Redesigning a nanobody against a bacterial monooxygenase

The target was an antibiotic biosynthesis monooxygenase from Pseudomonadota.

Target sequence: MIEGLGFCVLYRARVHPDKESKYVAAWSRLTLRLRAERGALGSRLHRGGDGLWYAYAQWPSEEARAAAFRLPSVDPAAEAEVVDSIIEYFPEIHLDPVEDHLVPITSPLTM

Starting nanobody, numbered sequentially along the chain: QVQLQESGGGLVQAGGSLRLSCAASGTTYNIFLMGWYRQAPGKERELVAGIYRAGRTNYADSVKGRFTISRDNAKNTVYLQMNSLKPEDTAVYYCAVLRARGFSVLDENYYWGQGTQVTVSS

Modelled complex:
């Protein structure tokens, strides 16, 4: 087990093909505010080769995520657009990190 | 939280019709999926019909062409029109809703009604 990564989860959804750009924009707004205001540890959004969309997310704990979602939405408009863009939700997968050999992604500050 | 109030069940002769209603109250924003499940004695609970926020529907094969699901998003109410009822449709019918929180579908976002009995006699 790798300590310090907290609660790791993989979300799976089918997104309406005509709403993908709006979905990505709304997802990003919502995710950044969850990180800034509700204690989320970040997330990466992926378009899967199987036609589904996958969001890998980290939280300090499952309880921290649950508490965050009991509060009002940090961005009701963005959250509604994310929900309205999704055709189908699939069960989330809880992940227990065992090994991590990823190369970190670094970006220069953009101004 | 979401509270569900079902109505419209009862006893009906085979070939008859019933209309089930289920109204959601409480924290009802972003109700993504509303639907009906049924459970006959000695059987597992099975999906009967579901309807998505945007109106797409899904039906069990056993009810296609006989049952029609609809929803009123302003009232957060789902309806099941059941026509050409058969004795095999006898079951407790449960309303179910899924409220989404962005990309997240947590166990506490699934809500179930207490069920309404539908009995179809020969």
């Amino acid at each position: 087990m790798i300590e310090g990564l907290g609660f790791c989860v993989l979300y799976r959804a089918r997104v309406h093909p005509d709403k993908e750009s709006k979905y990505v924009a709304a997802w990003s707004r919502l995710t950044l505010r969850l990180r800034a205001e509700r204690g989320a540890l970040g997330s990466r959004l992926h378009r899967g080769g199987d036609g589904l969309w996958y969001a890998y997310a980290q939280w300090p704990s499952e309880e921290a995520r649950a508490a965050a979602f009991r509060l009002p939405s940090v961005d009701p408009a963005a959250e509604a657009e994310v929900v309205d863009s999704i055709i189908e939700y699939f069960p989330e997968i809880h992940l227990d990190p065992v090994e991590d050999h990823l190369v970190p992604i670094t970006s220069p500050l953009t101004m | 939280q979401v509270q569900l109030q079902e109505s419209g069940g009862g006893l009906v002769q085979a070939g008859g019709s019933l209309r089930l209603s289920c109204a959601a109250s409480g924290t009802t924003y972003n109700i993504f999926l509303m639907g009906w499940y049924r459970q006959a004695p000695g059987k597992e609970r099975e999906l009967v019909a579901g309807i998505y926020r945007a109106g797409r529907t899904n039906y069990a094969d056993s009810v296609k062409g006989r049952f029609t699901i609809s929803r009123d998003n302003a009232k957060n109410t789902v309806y099941l029109q059941m026509n050409s009822l058969k004795p095999e449709d006898t079951a407790v019918y449960y309303c179910a809703v899924l409220r989404a929180r962005g990309f997240s579908v947590l166990d506490e976002n699934y809500y179930w009604g207490q069920g309404t009995q539908v009995t179809v006699s020969s």

All structures and binding changes described here were computed, and none was measured at the bench.

The first mutant, S104→L + L106→T in the nanobody's CDR3, ranked better than the starting design. Serine 104 had touched the target's Y11, and leucine also reached its R65 and F69, while position 106 stayed at the fringe. Extra nonpolar contact at 104 was the likely benefit, though the changes were not tested separately. Both went into the parent sequence, the best design so far.

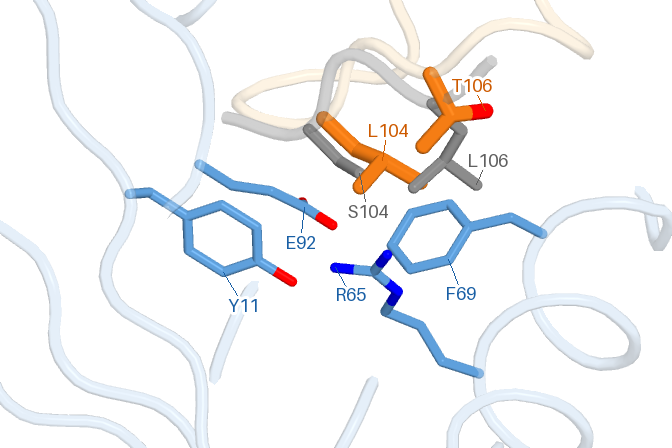
S104→L + L106→T near target Y11, R65, F69 and E92, with old side chains gray, new ones orange and target residues blue. In every panel, a dashed line is a polar contact in that particular model; the text goes by what most predictions agree on, which may be fewer bonds.

R53→P + G102→W brought a large predicted loss. In CDR2, proline gave up arginine's salt bridge to the target's D84. In CDR3, tryptophan pressed against target L30, L34 and F69, while the neighboring F103 lost L30 and L34, as though pushed aside. Either change could have done the damage.

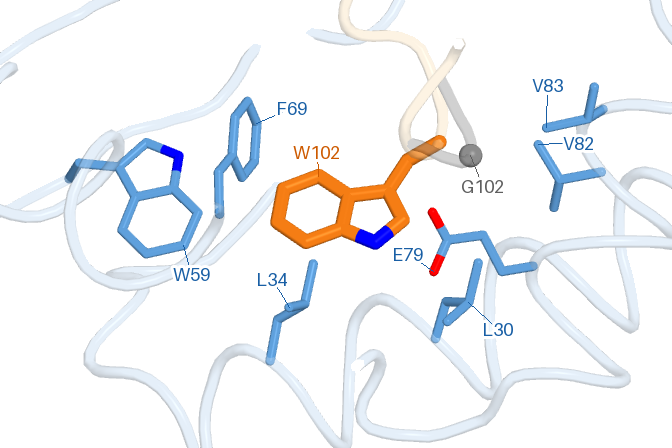
G102→W among target L30, L34, F69 and V82.

G102→A alone was predicted to weaken binding. Alanine kept the backbone hydrogen bond to the target's Y89 and added contact with E79, but the nanobody's F32 lost target I86. That even a methyl group carried a cost suggested a need for glycine's small size or backbone freedom.

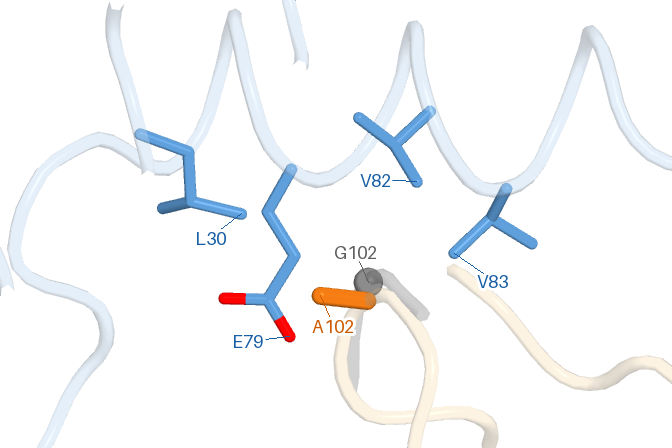
G102→A beside target L30, E79, V82 and V83.

A54→D, in CDR2, ranked better and joined the parent sequence. Alanine had made no lasting contact, whereas aspartate just reached the target's H16. A carboxylate can accept a hydrogen bond from histidine, a plausible reason for the gain, although the contact was faint in this model.

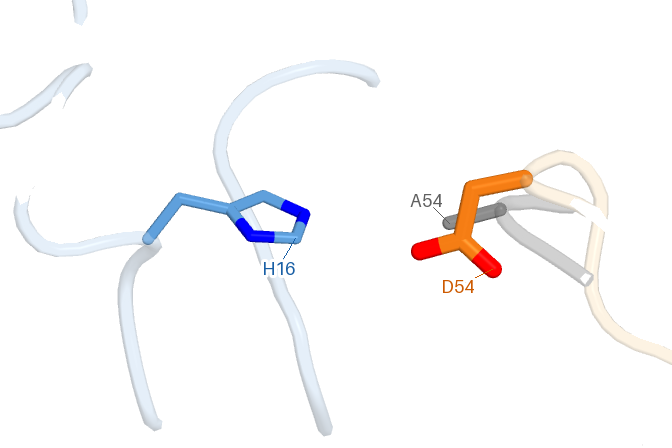
A54→D next to target H16.

With A100→P + L104→G, the design ranked worse. Proline lay against the target's V83 and Y89, as alanine had. Glycine, however, gave up leucine's contacts with target R65 and F69 and only grazed Y11, making the missing side chain the likelier cause.

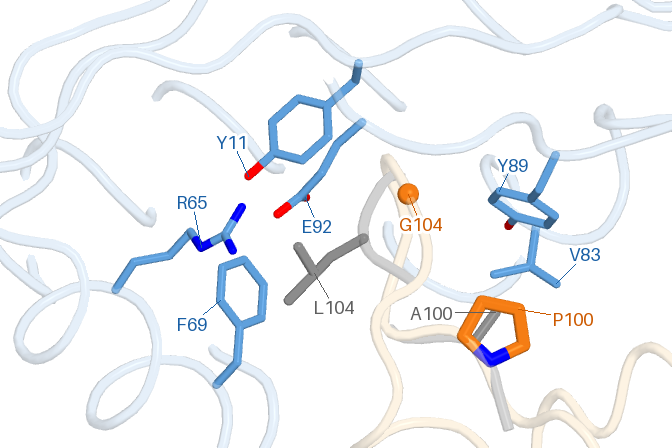
A100→P + L104→G with target Y11, R65, F69, V83 and Y89.

L104→G + E108→K was also a predicted loss. Glycine again left the target's R65 and F69 uncovered. Further along CDR3, lysine removed glutamate's salt bridge to target R70 and put a positive charge in its place. How much that added to the cost was unclear.

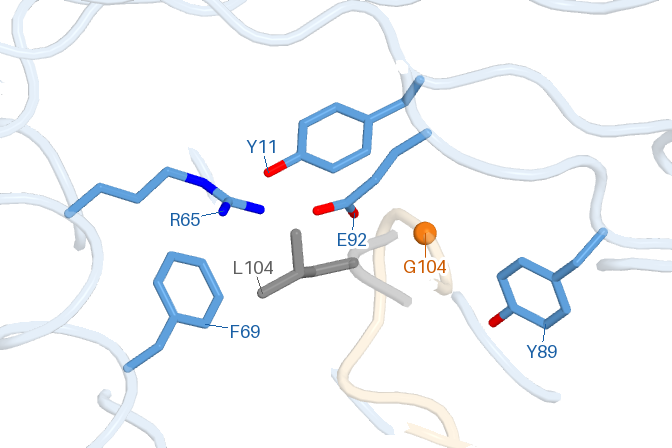
L104→G near target Y11, R65, F69 and E92.

N58→D + L104→G ranked below the parent sequence. Neither residue at nanobody position 58 engaged the target, which again pointed to the missing leucine. The nanobody's F103 also slipped off target F69, hinting that L104 helped to seat its neighbor.

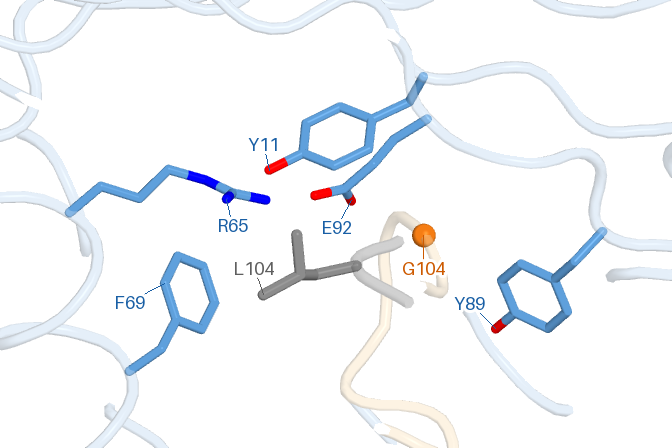
L104→G with target Y11, R65, F69 and Y89.

R56→F + G102→N + L104→M was predicted to weaken binding sharply. The parent's R56, in CDR2, had hydrogen-bonded to the backbone of target I87, which a phenylalanine side chain cannot do, and the sensitive G102 was replaced too. The mutant could not be placed reliably on the target, so its contacts offered no explanation.

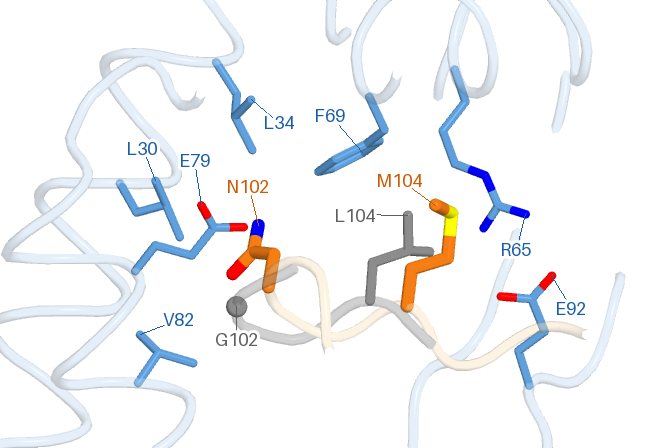
G102→N + L104→M near target L30, L34, R65, F69 and E79.

N30→F + R101→Y + V105→Y ranked far worse. In CDR3, R101 had formed a salt bridge with the target's E79 and hydrogen bonds to the backbone of F69 and L71, whereas tyrosine merely rested against F69. The new rings at 30, in CDR1, and at 105 touched more of the target, but apparently could not make up for that polar network.

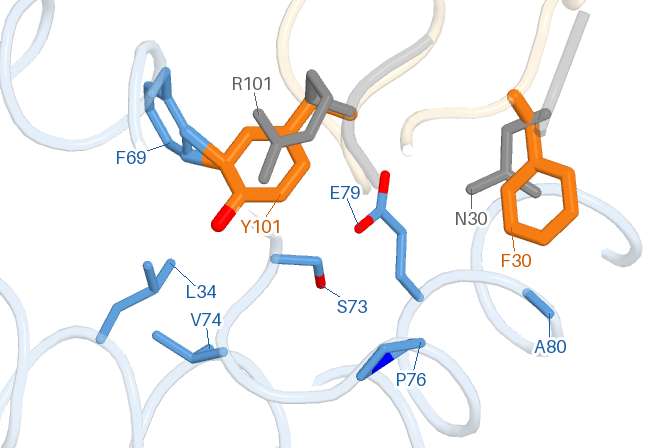
R101→Y + N30→F with target F69, S73, E79 and A80.

A100→P + L104→G + T106→S left the ranking about level, and the parent sequence stayed. Proline kept alanine's contacts and glycine lost most of leucine's. But serine settled against the target's E92, and the nanobody's V105 gained a backbone hydrogen bond to it. Since the same pair without T106→S had ranked worse, serine seemed to compensate.

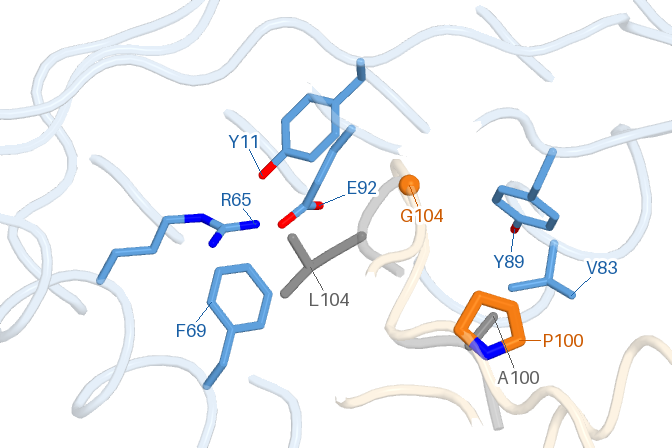
L104→G + A100→P with target Y11, F69, V83, Y89 and E92.

L33→F + R99→S + A100→P gave a predicted gain, and all three changes entered the parent sequence. Positions 33 and 99 had no stable target contact before or after, and proline kept the target's Y89 but lost V83. The new contacts arose in CDR1, where Y29 met target P76, N30 hydrogen-bonded to E79 and F32 reached V83. The loops may have settled into a better shape, but no single change could be credited.

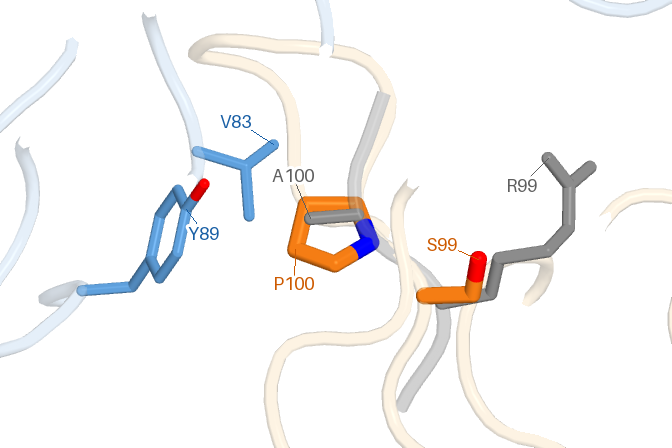
A100→P + R99→S near target V83 and Y89.

D54→N + G102→F ranked worse. In the current parent sequence, D54 hydrogen-bonded to the target's H16, which neutral asparagine only brushed. Phenylalanine reached target W27, L30, L34, F69 and V82, while the nanobody's N30 and R56 lost contacts. Filling this hydrophobic pocket from position 102 may have strained the fit elsewhere.

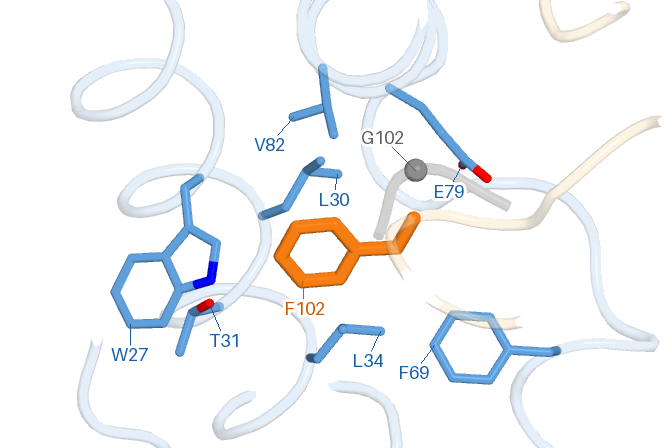
G102→F among target W27, L30, L34, F69 and V82.

For Y29→W + R53→W, the prediction was weaker binding. Position 29 traded the target's P76 for P72. Tryptophan 53 still touched target D84 but could not form arginine's salt bridge, and the adjacent D54 lost H16. This polar patch seemed to suit charged partners better than a large ring.

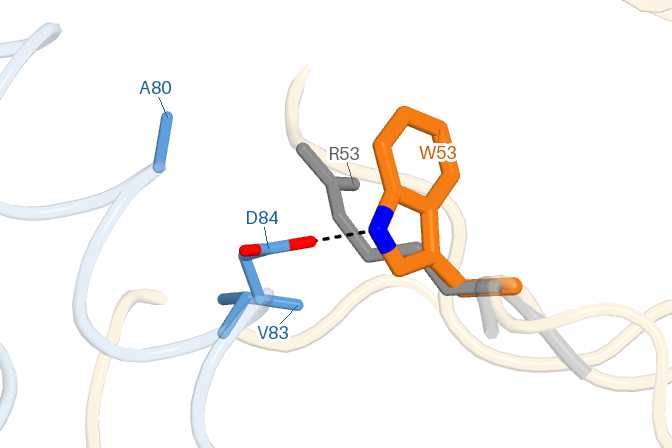
R53→W beside target A80, V83 and D84.

R101→N + G102→L produced a steep predicted loss. Asparagine, short and neutral, touched the target's F69 but lost arginine's salt bridge and hydrogen bonds. Leucine lodged against target L30, F69, E79 and V82, and CDR1 lost its recently gained contacts. Both changes probably contributed.

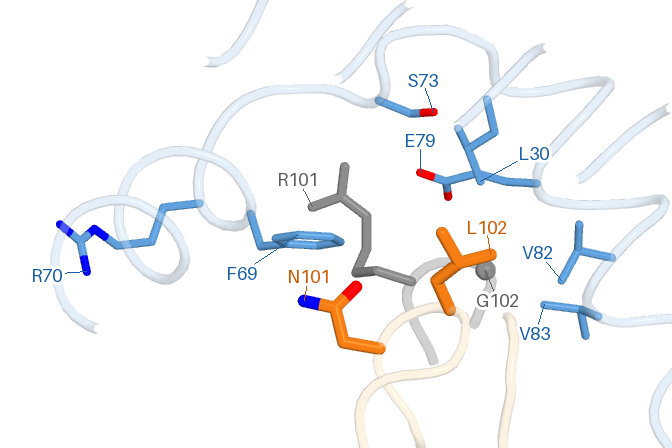
G102→L + R101→N with target L30, F69, E79 and V82.

R101→D + V105→A ranked far below the parent sequence, with no dependable binding pose. Aspartate would bring a negative charge to the site where arginine had paired with the target's E79, and alanine would offer target Y89 less surface than valine had. The charge reversal was the stronger suspect, though that was an inference from the parent's structure.

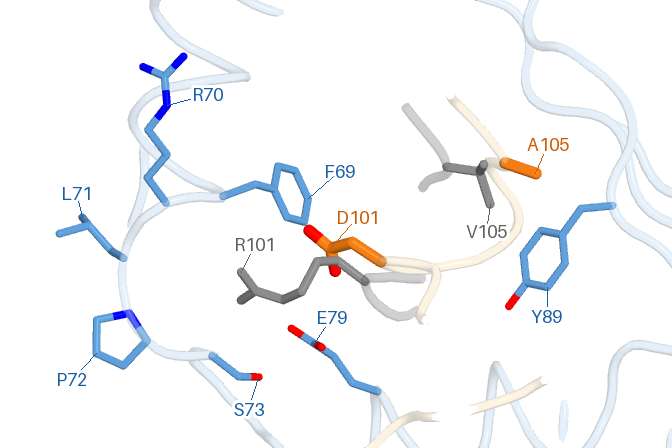
R101→D + V105→A laid onto the parent's pose, near target F69, L71, E79 and Y89.

Y29→S + G102→H + F103→R was predicted to weaken binding greatly. F103 had sat among the target's Y11, W27, L30, L34 and F69. Arginine kept Y11 and W27 and hydrogen-bonded to target S43, but carried a charge into a largely nonpolar pocket. Histidine 102 moved in against target W27, L30 and V82, and serine 29 lost P76, so the blame could not be divided.

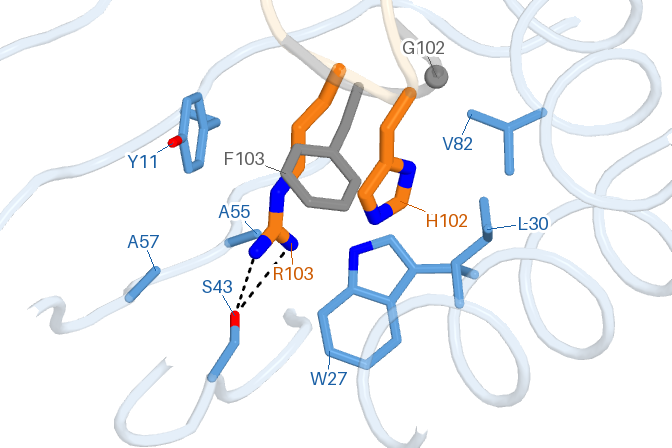
F103→R + G102→H with target Y11, W27, L30, S43 and V82.

L104→F made no clear difference to the ranking and was not kept. Phenylalanine covered the same target residues as leucine, Y11, R65 and F69, suggesting that either hydrophobic side chain could serve there.

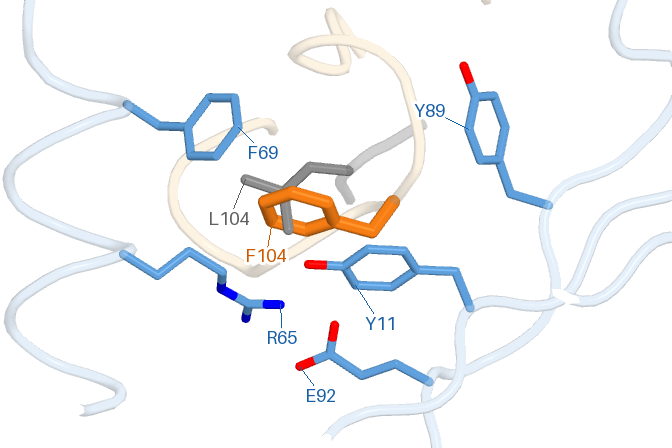
L104→F against target Y11, R65 and F69.

The best design overall carried L33→F + A54→D + R99→S + A100→P + S104→L + L106→T. It ranked far better than the start, and its interface was predicted with confidence.

Final sequence: QVQLQESGGGLVQAGGSLRLSCAASGTTYNIFFMGWYRQAPGKERELVAGIYRDGRTNYADSVKGRFTISRDNAKNTVYLQMNSLKPEDTAVYYCAVLSPRGFLVTDENYYWGQGTQVTVSS

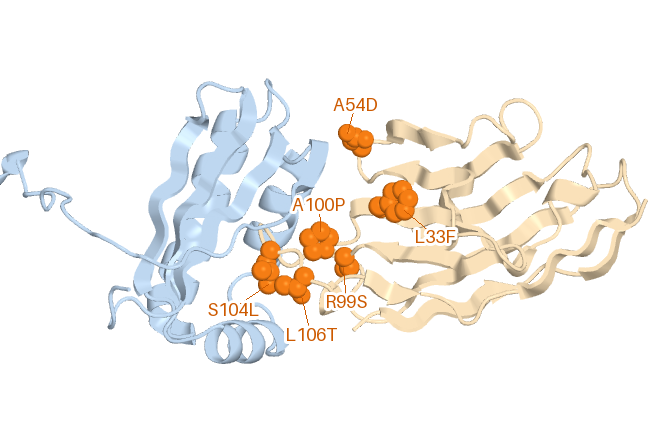
The final complex, with the target pale blue, the nanobody pale orange and side chains that differ from the start as orange spheres.

Against this target, the predictions favored an interface centered on CDR3. That meant arginine at 101 for the target's E79 and nearby backbone, glycine at 102, phenylalanine at 103 for the pocket around target W27, L30 and L34, and leucine or phenylalanine at 104 to cover target Y11, R65 and F69. The nanobody's F32, P100 and V105 supplied nonpolar contact with target Y89.

Around that core, the favored designs had polar partners: the nanobody's R53 for target D84, D54 for H16, R56 for the I87 backbone, N30 for E79 and E108 for R70. Of these, only position 54 was changed in isolation. The predictions argued against any side chain at 102, against replacing R101 or putting a charge at 103, and against glycine at 104 without a compensating change. Bulky residues often touched more of the target, yet mutants that gave up salt bridges or crowded F103's pocket still ranked worse.